The binder covers a patch of β-strands and neighbouring loops on a bacterial cupin type-2 domain-containing protein, a surface that mixes aromatic, aliphatic and polar side chains. It is a 68-residue minibinder that meets this patch with its second and third helices and its C-terminal tail.

Target sequence: MTTTPGQTIIRNGSKPSIKGPDTWFTGAVRIDSLFQAEVPARVGGAIVTFEPGARTFWHTHPLGQTLIVLNGVGWTQCEGGPRTEIRAGDVVSCACGKRHWHGASATTAMSHVAVTEMLDGKNVEWMEPVTDEQYHGGALVTE

Starting binder sequence: SNPYADLSRKELIRAFKEKAAEPNAYDDILLVLKAMQDALKYGAPDEDEEELEELFNEMMERYIGNFV

This is the structural model for those sequences.
């Protein structure tokens, strides 16, 4: 970690990679570059890398979640909506309280930044796995 | 390197509780969590295995799950 007046730089590789647990993810997931702002700020995040076919369980965020895709091809879906393809440079704004999931496409890995904000000590509710039928189901929106 | 990597399961449990009680110890918490994950994956089970696993899962949710 490098600190200069008024700023802190967390160098890539200075923190351990954490394997995403199978209680939140299907498939192989790696979590890198975790950060959390100092109180009174409540924002935090990480870089999350999904291998092909890997994805989150269904989950919600009380204050929503922002994803910024760094590379690869991903899929995302809100409950009741279509599966949607996302690519590097795309920004996904996940609405407060809506159940959703995201992950890599079936054939190509994907990495994104996740940015969330805590509300009363919480920023996520993890629910059930996304089944293979749900993951492959329905038309994929690509535009 | 990870200074917590060679700790026993009992020592890891103690180290985590100490760091969780300290203000601004987030970086050390991540290092301890990684050491716990490795111990659960690669270490031989012992009498502290269940307590370590329960604590690890709870703390993963608290410190990681909120931001991924």
């Amino acid at each position: 970690m490098t600190t200069t007046p008024g700023q802190t730089i967390i160098r890539n590789g200075s923190k351990p990679s954490i394997k995403g647990p199978d209680t939140w993810f299907t498939g192989a997931v790696r979590i890198d570059s975790l950060f959390q702002a100092e109180v009174p700020a409540r924002v935090g995040g990480a870089i999350v890398t999904f291998e092909p076919g890997a994805r989150t369980f269904w989950h919600t965020h009380p204050l929503g979640q922002t994803l910024i895709v760094l590379n690869g091809v991903g899929w995302t879906q809100c409950e009741g909506g279509p599966r949607t393809e996302i690519r590097a440079g795309d920004v996904v704004s996940c609405a407060c309280g809506k159940r959703h999931w995201h992950g890599a496409s079936a054939t190509t890995a994907m990495s994104h930044v996740a940015v969330t904000e805590m509300l009363d000590g919480k920023n996520v509710e993890w629910m059930e796995p996304v089944t293979d039928e749900q993951y492959h189901g329905g038309a994929l929106v690509t535009e | 390197s990870n200074p917590y990597a060679d700790l026993s399961r009992k020592e890891l449990i103690r180290a985590f509780k100490e760091k969780a009680a300290e203000p601004n110890a987030y970086d050390d918490i991540l290092l301890v969590l990684k050491a716990m994950q490795d111990a659960l994956k690669y270490g031989a089970p012992d009498e502290d295995e269940e307590e370590l696993e329960e604590l690890f899962n709870e703390m993963m949710e608290r410190y990681i799950g909120n931001f991924v």

All structures and binding outcomes here are computed predictions, and none has been checked by experiment. Each design makes one edit to the template, meaning the best binder so far, which at first is the starting sequence.

What does I64K, in the binder's third helix, do?

Result: Predicted affinity falls. I64 rests against the target's W24, I31 and L34, whereas the lysine design cannot be placed on the target with confidence. A charged group is probably unwelcome among these nonpolar side chains, although its contacts remain uncertain.

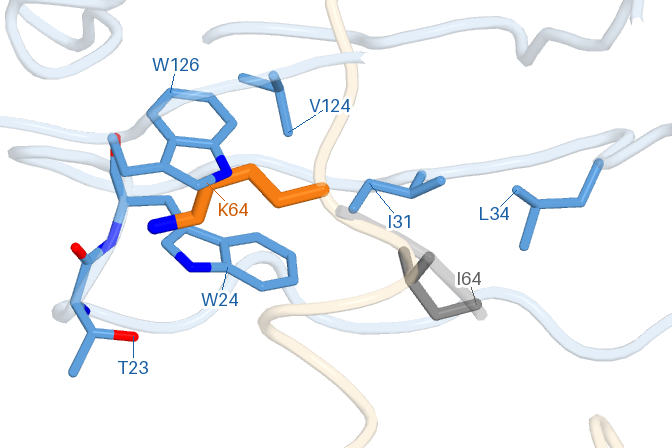
I64K laid onto the template's pose, with the old side chain gray, the new one orange and target residues including W24, I31 and L34 blue. The close-ups each come from a single predicted structure, whose polar contacts are dashed; only those that persist from model to model count as bonds in the text.

How does D27A, in the second helix, compare?

Result: Predicted binding is about the same, and the template keeps D27. Alanine gives up the salt bridge to target K15, while binder N66 gains a hydrogen bond to the backbone of target N123. The salt bridge may contribute little, or the new bond may offset its loss.

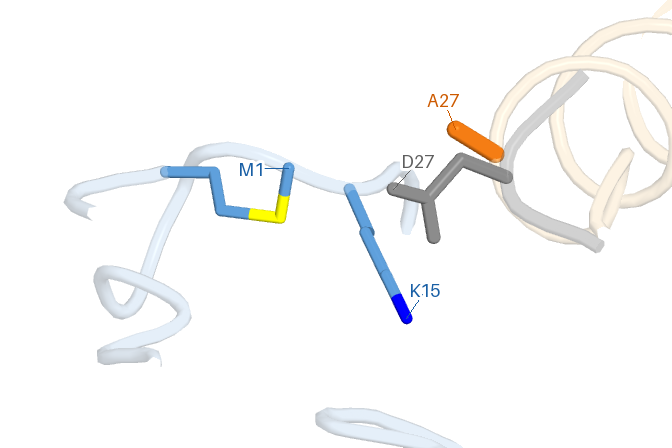
D27A with target M1 and K15.

What follows from L30G, one turn along that helix?

Result: The design is less likely to bind, by the model. L30 lies against target K15 and L34, but with glycine no reliable binding arrangement emerges. Glycine removes the contacting side chain and tends to loosen helices, and either effect could matter.

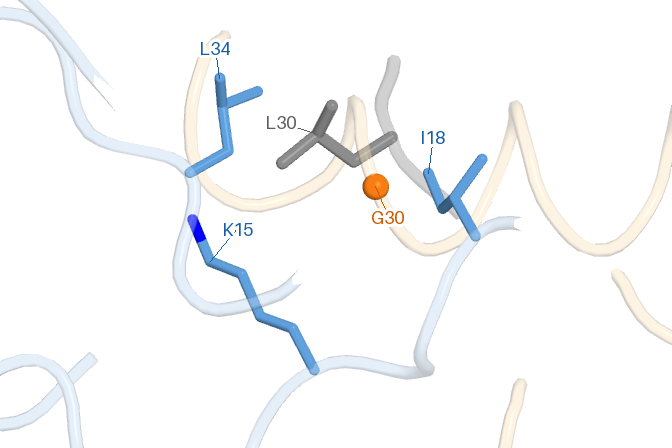
L30G with target K15, I18 and L34.

What about L31F, at the next binder position?

Result: Predicted affinity rises sharply, and this design becomes the template. Both side chains contact target P16, but an aromatic face can stack against a proline ring, a plausible source of the gain. Farther away, binder N66 trades its backbone hydrogen bond to target N123 for side-chain bonds to N123 and the backbone of V124.

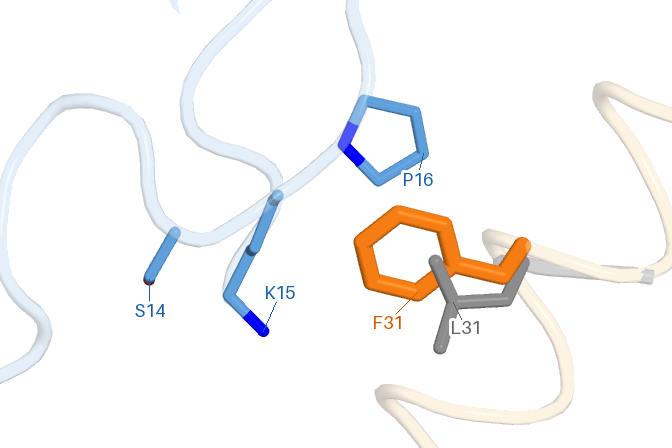
L31F with target S14, K15 and P16.

How does L30M fare in the second helix?

Result: The modelled interaction gets weaker. In this template, leucine sits against target K15, P16 and L34, while methionine only grazes those residues and I18. Branched leucine seems to fit here better than a flexible chain of similar size.

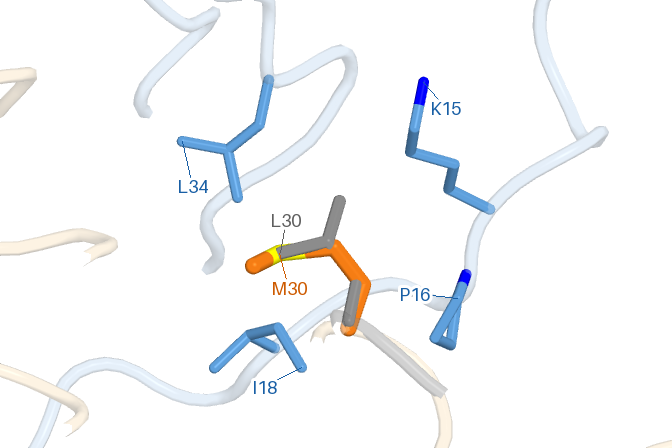
L30M with target K15, P16, I18 and L34.

What happens when F31Y adds a hydroxyl to the binder's ring?

Result: The design is predicted to bind more weakly. Tyrosine meets target P16 as phenylalanine does, so the contacts do not explain the difference. The hydroxyl may be costly to shield from water.

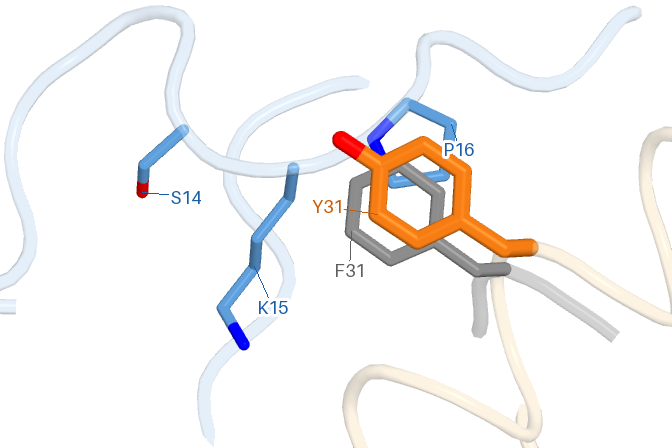
F31Y with target S14, K15 and P16.

What is the effect of E61D, in the third helix?

Result: Predicted affinity drops. Glutamate only brushes target W24, whereas the shorter aspartate forms a hydrogen bond with it. Aspartate is less suited to helices, which may outweigh the added bond.

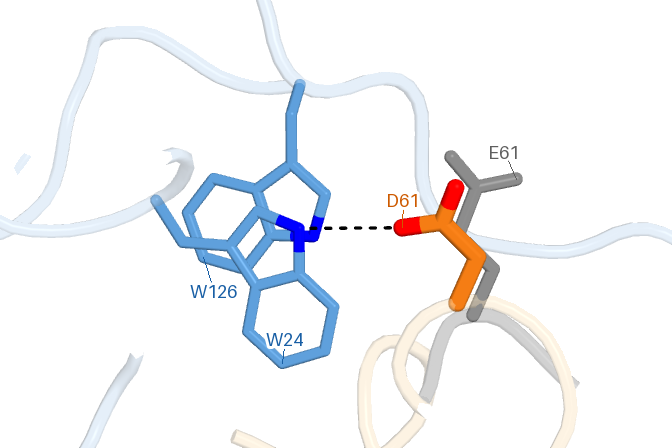
E61D with target W24 and W126.

Does N2D, in the binder's N-terminal loop, change the prediction?

Result: The modelled interaction is essentially unchanged, and the edit is not kept. Neither residue has a lasting contact with the target. Binder L33 comes to rest on target I18, with no evident benefit.

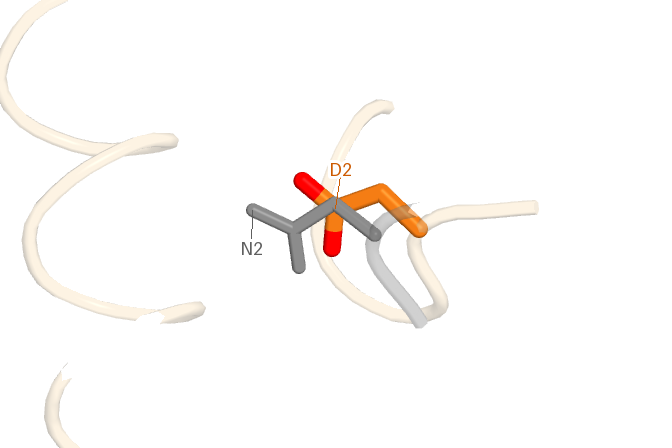
N2D, with no target residue close enough to be drawn.

What comes of K19R, in the binder's first helix?

Result: This design is predicted to bind worse. Both residues are positively charged, and neither consistently touches the target. The hydrogen bond from binder N66 moves from the side chain of target N123 to its backbone, but that distant shift offers no clear explanation.

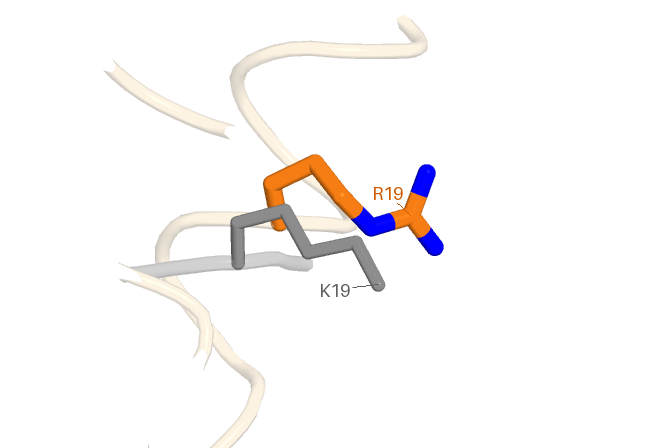
Binder edit K19R, with no target residue near enough to show.

How does N66P affect the binder's tail?

Result: The design is predicted to bind more tightly, so N66P joins L31F in the template. Proline keeps the backbone hydrogen bond to target T116 and the contact with M118, but loses asparagine's hydrogen bonds to N123 and V124. Elsewhere, binder L30 gains target S33 and binder I64 loses target L34. Proline restricts the backbone and may hold the tail in its bound shape, repaying the lost bonds.

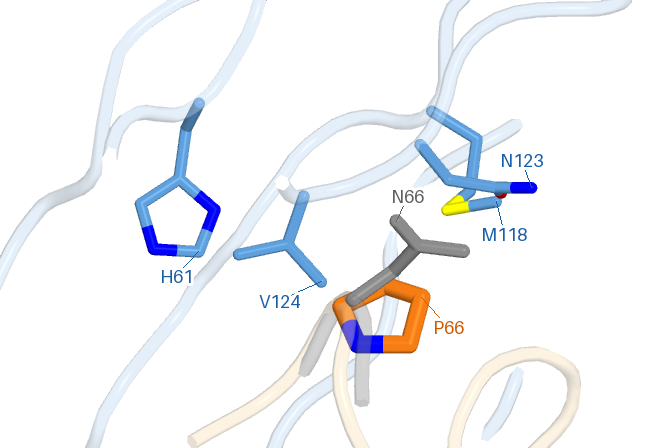
N66P with target H61, M118, N123 and V124.

What does V68M do at the tip of the tail?

Result: The modelled interaction weakens. Valine nestles among target W24, F25, I31, V48 and W126, with a backbone hydrogen bond to Q65. Methionine retains all of these except F25, while binder Y26 and L30 lose target Q36 and S33, respectively. The longer chain probably fits this pocket less neatly.

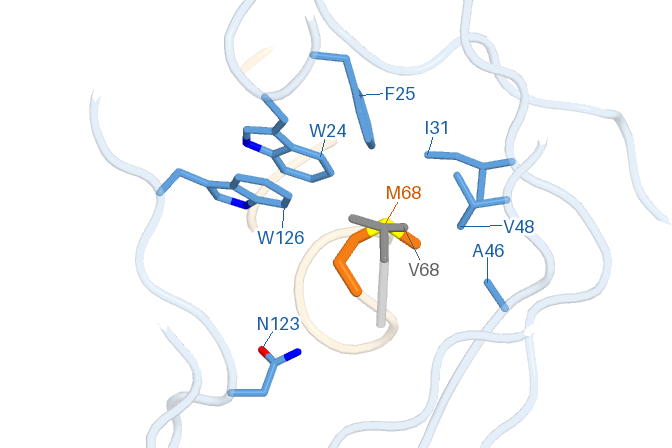
V68M with target residues including W24, F25, I31, V48 and W126.

And F67Y, at the neighbouring tail position?

Result: Binding becomes less likely, by the model. Tyrosine keeps phenylalanine's contacts with target Q36, G44, G45 and M118, adding contact with L34, a hydrogen bond to Q36 and a backbone bond with A46. Binder Y26 also bonds to target Q36, and binder L30 and I64 reach target L34, though L30 leaves target S33. These mostly added contacts do not explain the outcome; the cost of partly burying a hydroxyl might.

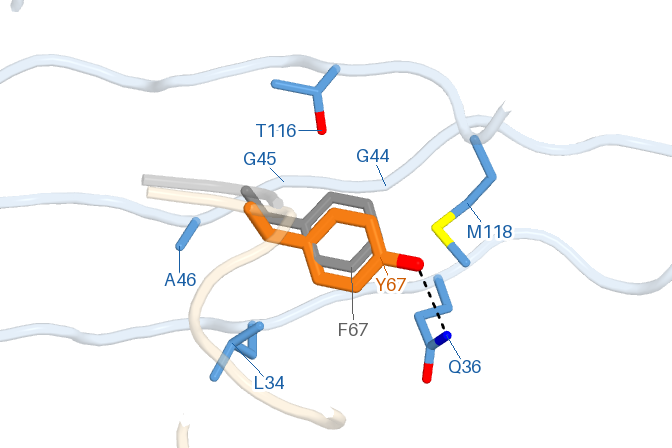
F67Y with target residues including L34, Q36, A46 and M118.

How does F31M, in the second helix, compare with the template?

Result: Predicted affinity falls steeply. Methionine still touches target P16, but binder L30 loses target K15, P16 and S33, and both it and binder I64 pick up target L34. This suggests that the aromatic ring helps seat the helix against the target's loop.

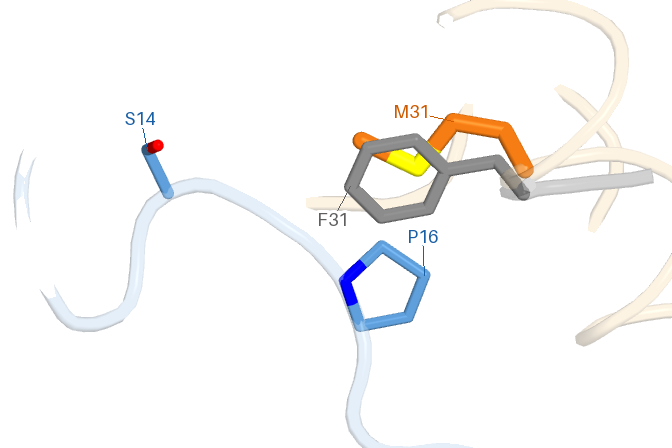
F31M with target S14 and P16.

What happens with K34T, one turn farther along the binder?

Result: The design is predicted to bind far worse. Lysine and threonine both contact target P16, so the contacts leave the large loss unexplained. Threonine is shorter, uncharged and less favorable in a helix, any of which could contribute.

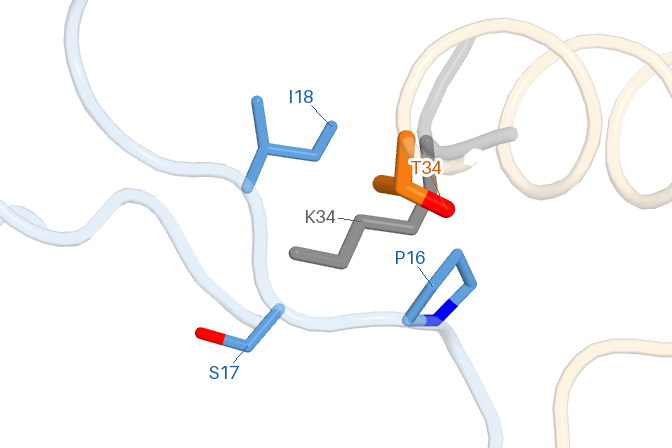
K34T with target P16, S17 and I18.

What does F16M, in the binder's first helix, bring?

Result: The modelled interaction gets stronger, and the template takes on F16M alongside L31F and N66P. Neither side chain stays in touch with the target, so any reason is likely indirect, perhaps a change in how the binder's helices fit together.

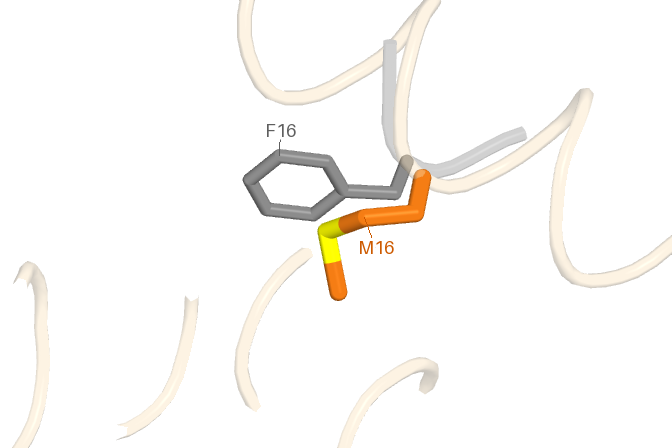
F16M, with no target residue within drawing range.

How does F31E, which places an acid in the second helix, fare?

Result: It is predicted to bind much more weakly. Glutamate still reaches target P16 but offers a charged group in place of a flat nonpolar face, probably a poor match for proline. Binder Y26, L30 and I64 gain contact with target L34, and binder L30 loses target S33.

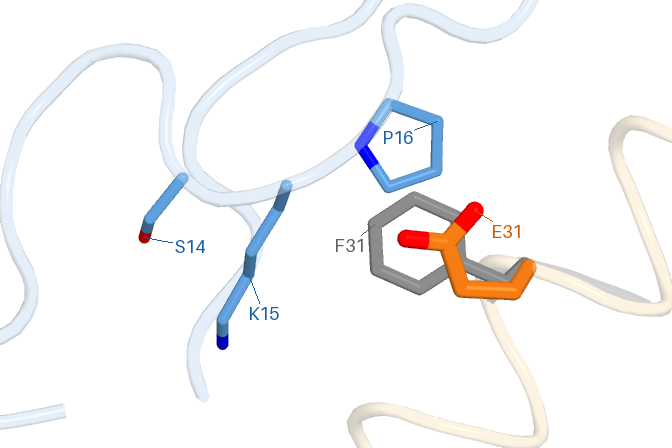
F31E with target S14, K15 and P16.

What is the effect of K41L, late in the second helix?

Result: Predicted affinity holds about level, and the template keeps K41. Lysine has no persistent target contact and leucine only skims target K19, apparently too lightly to matter.

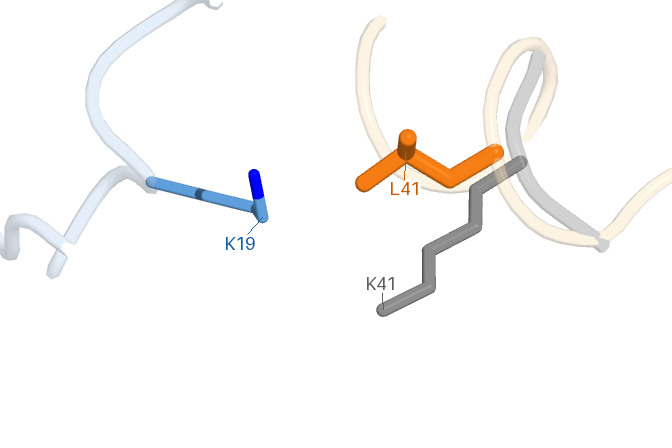
K41L with target K19.

The best design overall is F16M/L31F/N66P. It is predicted to bind far better than the starting binder, and its interface is modelled with confidence.

Final binder sequence: SNPYADLSRKELIRAMKEKAAEPNAYDDILFVLKAMQDALKYGAPDEDEEELEELFNEMMERYIGPFV

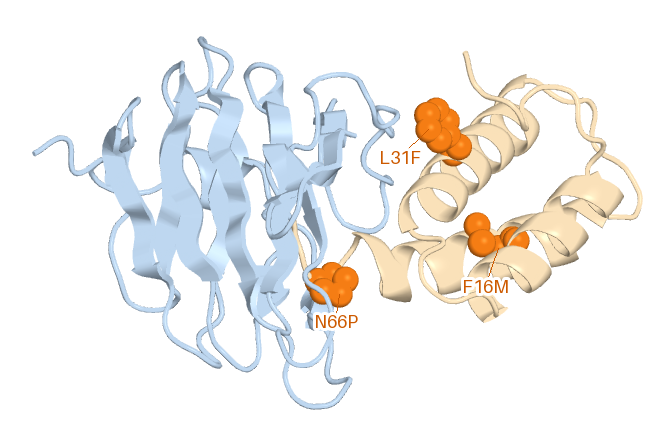
The whole final complex, with the target pale blue, the binder pale orange and the side chains changed by F16M/L31F/N66P as orange spheres.

For this target, the predictions favor closely fitted nonpolar side chains. On the binder's second helix, they favor phenylalanine at position 31 against target P16: tyrosine is predicted to bind worse, and leucine, methionine and glutamate far worse. Nearby, leucine is preferred to glycine or methionine at binder position 30, and lysine is strongly preferred to threonine at 34. Binder Q37 hydrogen-bonds to the backbone of target K19, and binder M60 contacts target I18, P21 and W24, though neither position is varied.

In the third helix and tail, the predictions favor isoleucine at binder position 64 against target W24 and I31, proline at 66 beside target M118, phenylalanine at 67 over target G44 and G45, and compact valine at 68 in the largely aromatic pocket. They also prefer methionine at binder position 16, lysine at 19 and glutamate at 61, for reasons the contacts do not show, and are indifferent to the edits tried at 2, 27 and 41. They argue against lysine at 64, an acid at 31, a hydroxyl on the ring at 31 or 67, and counting on an extra hydrogen bond alone to raise predicted affinity.